# Fitting a minibinder to an acidic, aromatic sheet

How does a small helical protein grip a surface where aromatic rings lie among carboxylates? The rings offer hydrophobic packing, but the acids are costly to pull out of water unless they find polar partners. That was the problem posed by a site, formed mostly of beta strands, on a rhodanese-related sulfurtransferase from Campylobacter.

Target sequence: MNNLKLIQNWYASKCDGEWEHEYGLTLETVDNPGWWIEIDGESGKKPIKINIDRDDEDWFFINATENELKGSCGAENLEELLEYVVKWLMD

Starting 64-residue binder: MSEAARIIAEYVEAIADPSLSDSERFALVREMMAEVGDDAIERYFDEFPSRATRKAEVYYYRLQ

Structure prediction before any mutation:
């Protein structure tokens, strides 16, 4: 199952008529250039901190606590970033 | 606005200058971290989201 489908399934499983009014996932572009992702509304997840910096155009990081994740990546790194996002979400 | 937040806002504006290289933006982030400390910087990023703030936040976390 690809990472986009896994993220979609996660979101659908969280929606219960209440949760989605407070929490969710945002994905946006940033002018570095790159991508920024934020997820909140979890609990009890294993914190992770990953920082991969290969060059000015090839980088990503994730900072996730027990209940929220912030991540970012270069313009071409979105799929790679989402692999680690899925690991945090499925853990 | 606190003194720390005013200082951070000035660095965020400087980092947004389109003429800078990545190396120059990282140097500005290091200066900001030396002046005000990480806790204040991270609180600012959470309290004052904007496109310029987000750009600076990316360079900040890339240094971590």
């Amino acid at each position: 199952m690809n990472n986009l489908k896994l993220i979609q399934n996660w979101y659908a499983s969280k929606c219960d008529g209440e949760w989605e009014h407070e929490y969710g996932l945002t994905l946006e572009t940033v002018d570095n250039p790159g991508w920024w992702i934020e997820i909140d509304g979890e609990s009890g997840k294993k914190p992770i901190k990953i920082n991969i910096d290969r060059d000015d155009e090839d980088w990503f990081f994730i900072n996730a606590t027990e209940n929220e994740l912030k991540g970012s990546c270069g313009a071409e790194n979105l799929e790679e970033l989402l692999e680690y996002v899925v690991k945090w979400l499925m853990d | 606005m606190s003194e720390a937040a005013r200082i951070i806002a000035e660095y965020v504006e400087a980092i947004a200058d389109p003429s800078l290289s990545d190396s120059e933006r990282f140097a500005l982030v290091r200066e900001m971290m030396a002046e005000v400390g990480d806790d204040a910087i991270e609180r600012y990023f959470d309290e004052f989201p904007s496109r310029a703030t987000r750009k600076a936040e990316v360079y900040y976390y890339r240094l971590q």

Every structure and binding effect here was computed, and none was measured in a laboratory. The binder met the sheet mainly through its fourth helix. Each round mutated the baseline, the best design up to that point. Mutated residues always belong to the binder, and the partners they touch belong to the target.

## Round 1: R51I+R62K

Arg51 only grazed the target's Thr29 and Asp31. Arg62 formed a salt bridge with target Asp53, made a backbone hydrogen bond with Asn51, and lay against Trp59 and Phe61. Predicted affinity fell sharply, and no reliable bound arrangement emerged. Losing the well-connected Arg62 seemed the likelier cause, although neither mutation was tested alone.

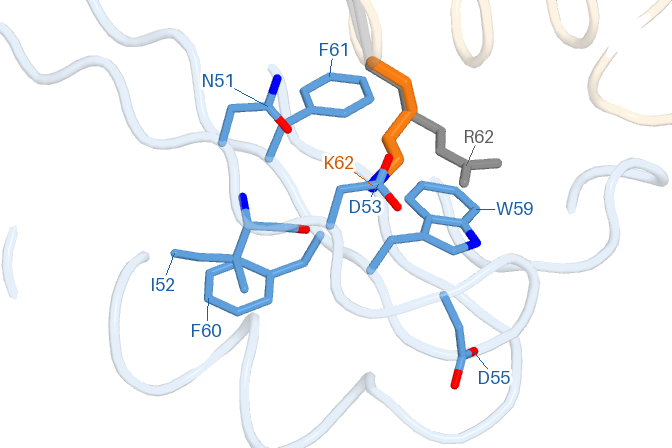
R62K is laid onto the earlier pose near target Asp53, Trp59 and Phe61, with the old side chain gray, the new one orange and target residues blue. In every panel, a dashed line is a polar contact in that particular model; the description keeps to bonds found in a majority of the models.

## Round 2: D22N+V58A+Y61F+R62V

Asp22 sat against a like charge, target Asp56. Val58 nestled among target Asn32, Trp36 and Trp59, while Tyr61 touched Asn51, Phe61 and Asn63, and Arg62 paired with Asp53. Computed binding went far down. The binder could not be placed with confidence, plausibly because smaller side chains gave up both packing and a salt bridge.

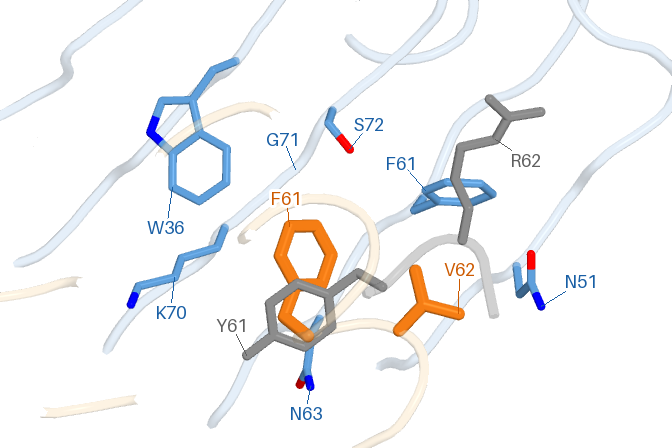
Y61F and R62V appear with target Asn51, Phe61 and Asn63.

## Round 3: D22H+R54I

Asp22 bordered target Asp56, while Arg54 bridged Glu28 and Glu38 and rested on Val30 and Trp36. This was a much poorer predicted binder, with no dependable pose. Isoleucine cannot pair with acids, which suggested one explanation, though His22 may have contributed.

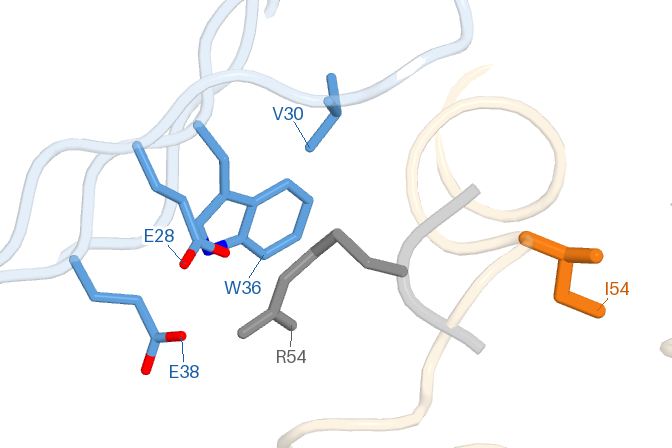
R54I is laid onto the earlier pose beside target Glu28, Val30, Trp36 and Glu38.

## Round 4: K55E+E57M

Lys55 paired with target Asp31 and made a backbone hydrogen bond with Asn32. Glu57 paired with target Lys70 and leaned on Trp36. The variant underperformed in silico. Glu55 kept the backbone bond and Met57 the ring contact, but both salt bridges vanished, and placing an acid beside Asp31 probably added repulsion.

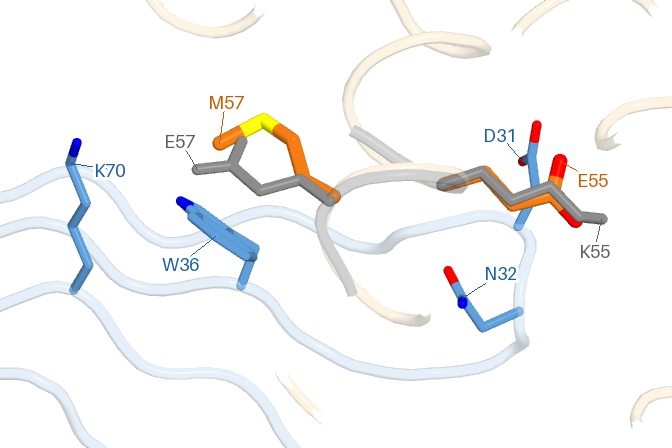
K55E and E57M appear with target Asp31, Asn32, Trp36 and Lys70.

## Round 5: D22R+E57Y+V58I+Y61V

Asp22 faced target Asp56, Glu57 paired with Lys70, and Val58 and Tyr61 covered the aromatic patch. Predicted affinity stayed about level. Arg22 gained a salt bridge to Asp56, and Ile58 also reached target Val30, Phe61 and Ser72. However, Tyr57 lost Lys70, Val61 lost Asn63, and binder Arg62 traded its Asn51 and Phe61 contacts for a hydrogen bond to the target's Asp55 backbone. Gains and losses may have cancelled, and the baseline stayed.

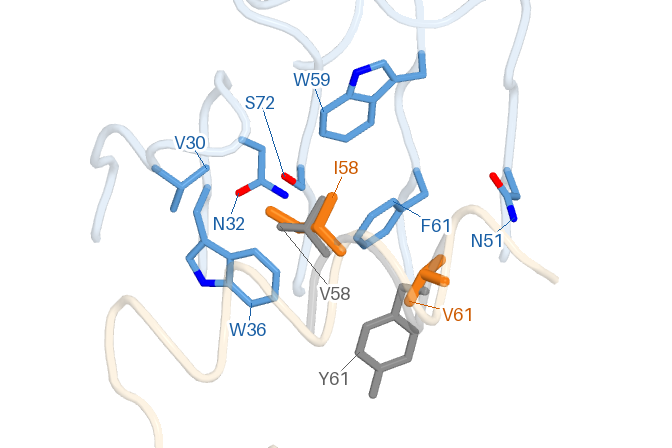
V58I and Y61V appear with target Val30, Trp36, Trp59 and Phe61.

## Round 6: K55S+V58T+Y61R+L63V

Lys55 paired with target Asp31, Val58 and Tyr61 lay on the aromatic rings, and Leu63 skimmed Asn51. The combination was expected to hurt badly. Ser55 hydrogen-bonded to Asp31 and Thr58 to Ser72, but Thr58 lost Trp36, Arg61 lost Asn63, and binder Arg54 and Arg62 shed contacts too. New hydrogen bonds apparently could not repay the lost packing and charge pairing.

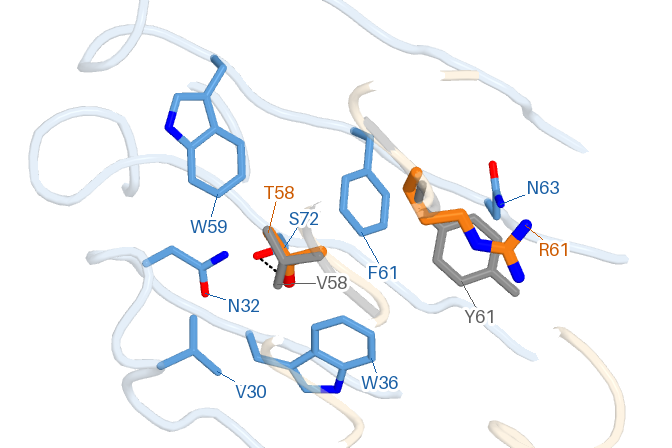
V58T and Y61R appear with target Trp36, Phe61, Asn63 and Ser72.

## Round 7: A5E+D22F+K55S+V58T

Ala5 had no lasting partner, Asp22 adjoined target Asp56, Lys55 paired with Asp31, and Val58 touched both tryptophans. Computed binding went down. Phe22 rested on Asp56, and Ser55 and Thr58 repeated their hydrogen bonds. Thr58 again lost Trp36, hinting that a polar group suited this spot poorly.

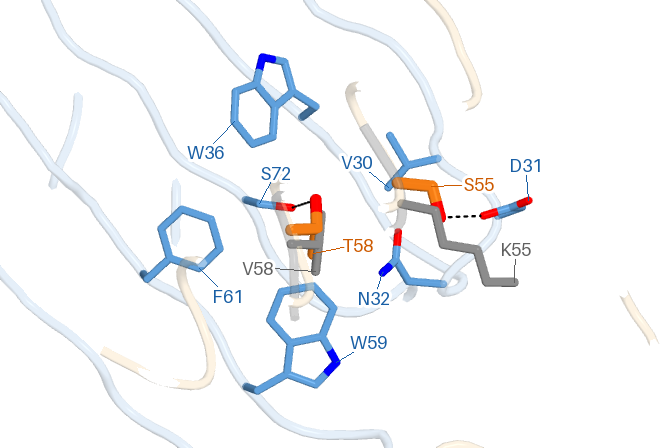
V58T and K55S appear with target Asp31, Trp36 and Ser72.

## Round 8: V58L

Val58, seated among target Asn32, Trp36 and Trp59, grew by one carbon. Predicted affinity fell steeply. Leu58 kept those partners and added Val30, while binder Lys55 lost its backbone bond to Asn32 and binder Tyr59 gained a hydrogen bond there. These contacts hardly explained so large a drop. Perhaps leucine's different branching shifted the helix.

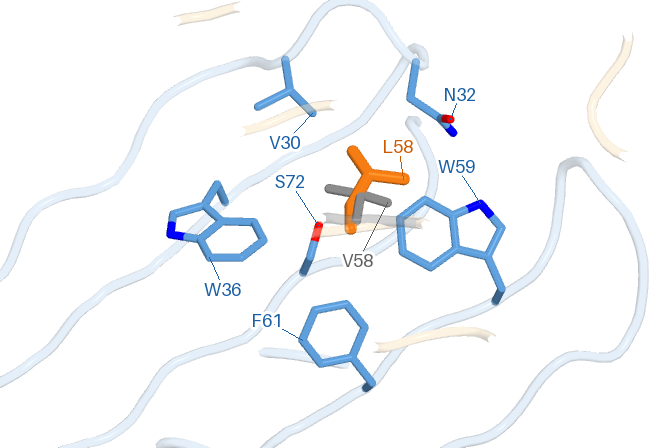
V58L appears among target Val30, Asn32, Trp36 and Trp59.

## Round 9: E3P+A27E+K55R+Y61R

Glu3 and Ala27 had no steady partners. Lys55 paired with target Asp31, and Tyr61 met Asn51, Phe61 and Asn63. Computed binding was essentially unchanged, so the baseline stood. Arg55 preserved the salt bridge and added packing on Asp31, possibly offsetting Arg61, which retained only Phe61 and approached the positive target Lys70.

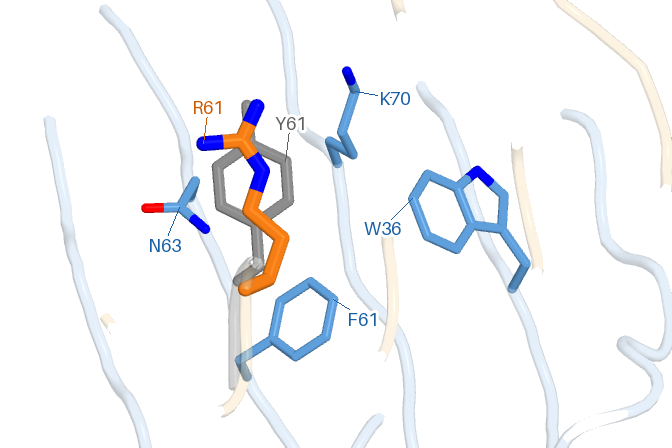
Y61R appears with target Phe61, Asn63 and Lys70.

## Round 10: P18R+D22N

Pro18 lay in a loop without steady target contact, and Asp22 pressed against target Asp56. Predicted affinity rose, and both mutations entered the baseline. Asn22 kept the packing without the negative charge, while Arg18 found no partner. Relief of repulsion was a plausible reason, though extra positive charge might also have suited this acidic target.

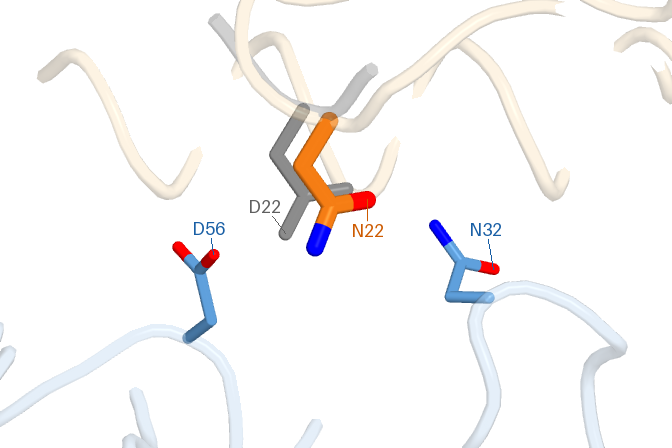
D22N appears with target Asn32 and Asp56.

## Round 11: D46E+K55L+R62I+L63T

Asp46, Lys55 and Arg62 formed salt bridges with target Lys70, Asp31 and Asp53, respectively, and Leu63 brushed Asn51. The variant underperformed severely in silico, yielding no trustworthy complex. Replacing two positive side chains with hydrocarbons probably left target acids unsatisfied.

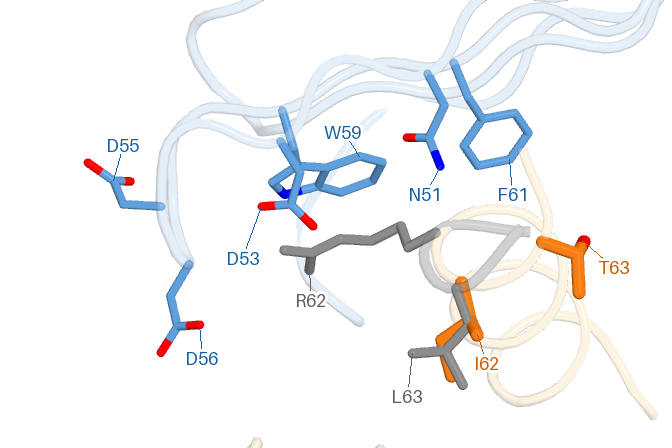
R62I and L63T are laid onto the earlier pose near target Asn51, Asp53 and Trp59.

## Round 12: R54K+E57D+Y59P+L63K

Arg54 held target Glu28 and Glu38, and Glu57 held Lys70, while Tyr59 and Leu63 lightly touched Asn32 and Asn51. Computed binding dropped a long way, and the pose became uncertain. Proline may have disrupted the fourth helix, and the shorter charged side chains may have fallen short of their partners.

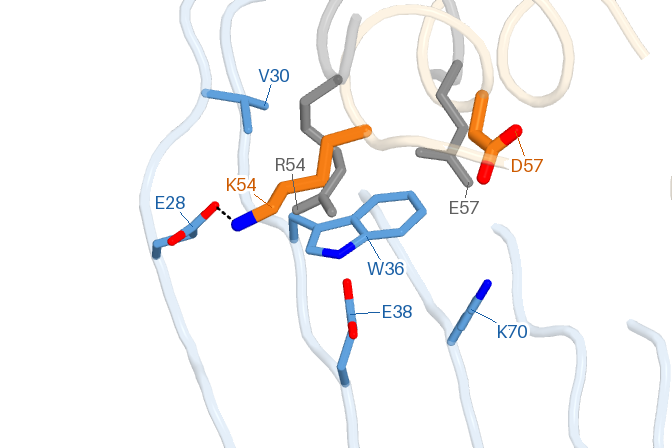
R54K and E57D appear with target Glu28, Trp36, Glu38 and Lys70.

## Round 13: R54H

Arg54 spanned target Glu28 and Glu38 while lying across Val30 and Trp36. Histidine made a poorer predicted binder. His54 kept Trp36 but lost Val30 and offered the glutamates only hydrogen bonds. A baseline salt bridge between binder Arg51 and target Asp31 also disappeared. Arginine's charge and reach both seemed to matter.

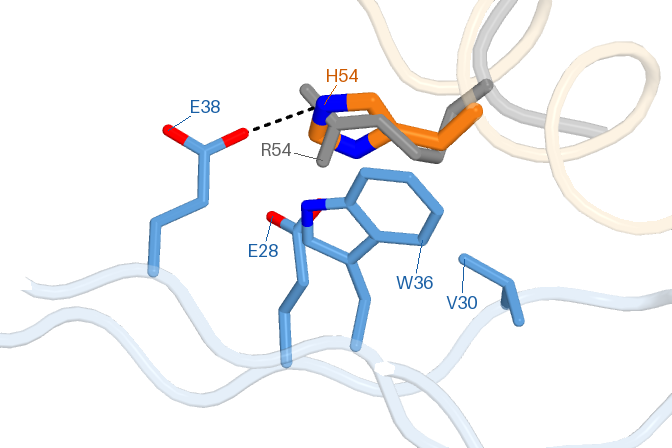
R54H appears with target Glu28, Val30, Trp36 and Glu38.

## Round 14: K55H

Lys55 lay against target Asp31, forming a salt bridge, and made its backbone bond with Asn32. The variant outperformed the baseline in silico and replaced it. His55 gave up the salt bridge but kept the backbone bond and packed against both residues. Fit against this target loop apparently counted for more than positive charge.

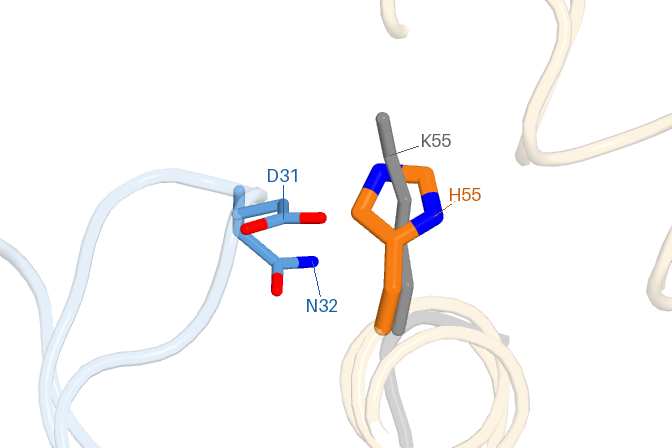
K55H appears beside target Asp31 and Asn32.

## Round 15: V58G

Val58 occupied the space between target Asn32, Trp36 and Trp59. Removing its side chain was expected to hurt greatly. Gly58 made only glancing contact with Asn32, Trp36 and Phe61, probably leaving a cavity and loosening the helix.

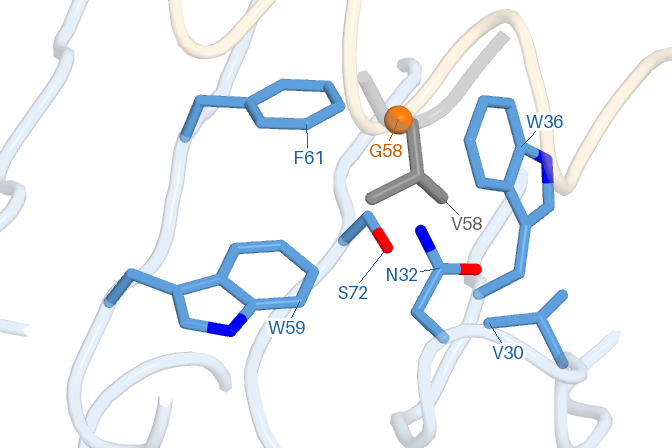
V58G appears among target Asn32, Trp36, Trp59 and Phe61.

## Round 16: V12I

Val12, in the first helix, had no persistent target contact. Predicted affinity held steady, and the mutation was not kept. Ile12 found no partner either, consistent with a conservative change outside the interface.

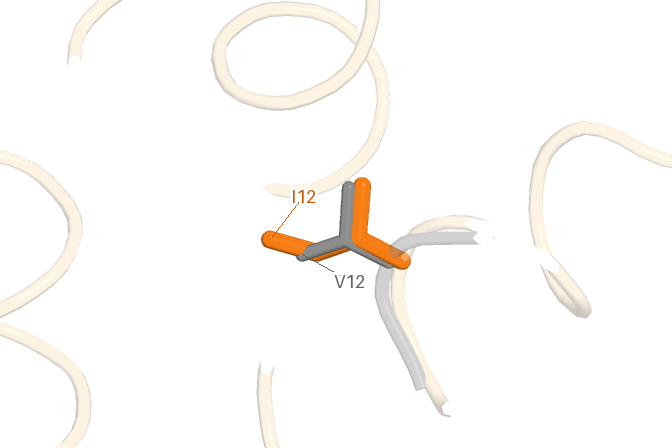
V12I appears with no target residue close enough to draw.

## Round 17: I15M+F26K+D38N+H55Q

Ile15, Phe26 and Asp38 lacked steady partners, while His55 rested on target Asp31 and Asn32. Computed binding went up, and all four mutations joined the baseline. Lys26 formed a salt bridge with target Asp56, Gln55 preserved histidine's contacts, and Met15 and Asn38 stayed unengaged. Binder Arg51 lost some packing on Asp31. The new bridge was an appealing explanation, but no variant isolated it.

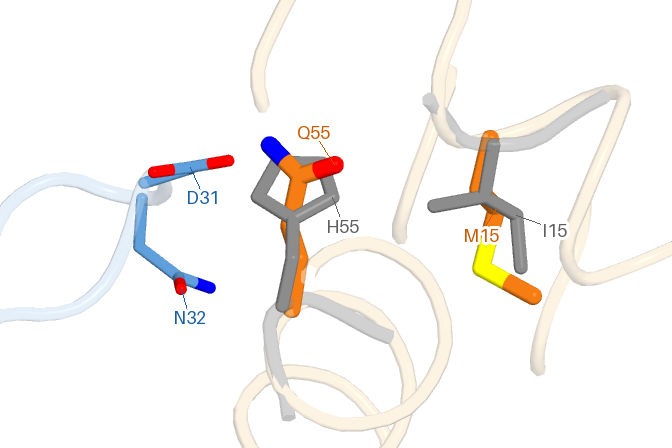
H55Q and I15M are shown, along with target Asp31 and Asn32.

## Round 18: L63F

Leu63 just reached target Asn51. Computed binding scarcely moved, and the baseline remained. Phe63 merely grazed target Asp53. Elsewhere, binder Lys26 lost its bridge, Asn22 swapped packing for a hydrogen bond to Asp56, and Val58 gained target Val30 and Ser72, changes that may have balanced out.

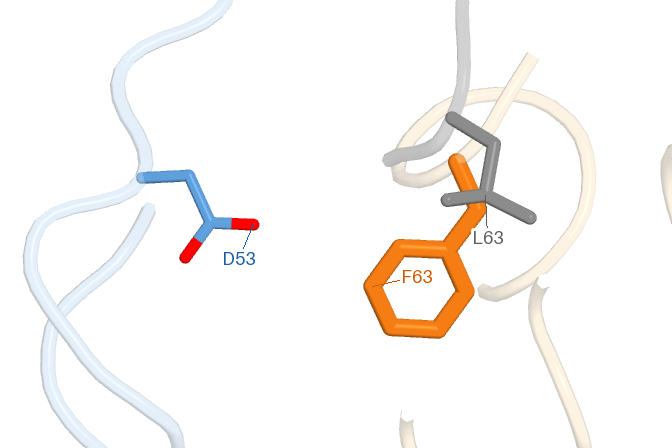
L63F appears beside target Asp53.

## What this target wants from a binder

The best design came from round 17. It carried I15M+P18R+D22N+F26K+D38N+K55Q and was a far better predicted binder than the start, with a confidently modelled interface.

Final sequence: MSEAARIIAEYVEAMADRSLSNSERKALVREMMAEVGNDAIERYFDEFPSRATRQAEVYYYRLQ

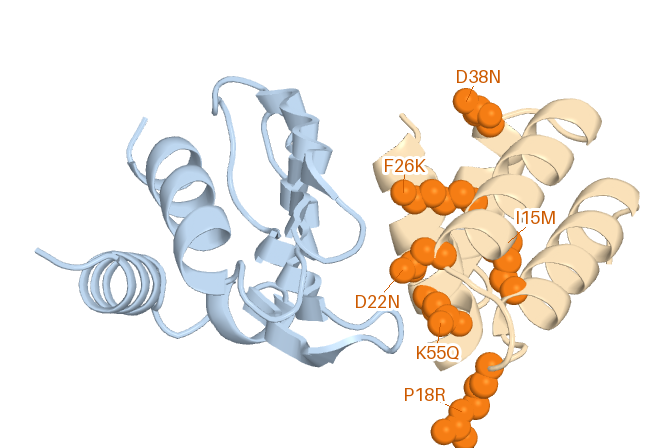
The final complex shows the target in pale blue and the binder in pale orange, with side chains that differ from the start as orange spheres.

The predictions favored a fourth helix with arginines that served acids and rings together. Binder Arg54 paired with target Glu28 and Glu38 over Trp36, and Arg62 paired with Asp53 over Trp59 and Phe61. Between them, position 58 favored compact, beta-branched valine, with isoleucine tolerated in one combination. Binder Tyr61 covered target Phe61 and Asn63, Arg51 paired with Asp31, and Asp46 and Glu57 shared Lys70, although none of these was tested alone.

At the edges, the predictions favored histidine or glutamine at binder position 55 and, within combined mutations, a neutral Asn22 and a positive Lys26 near target Asp56. They argued against replacing Arg54 or placing glycine or leucine at 58. Less directly, they disfavored replacing Arg62, putting threonine at 58 or proline in the contact helix, and setting a binder acid against a target acid.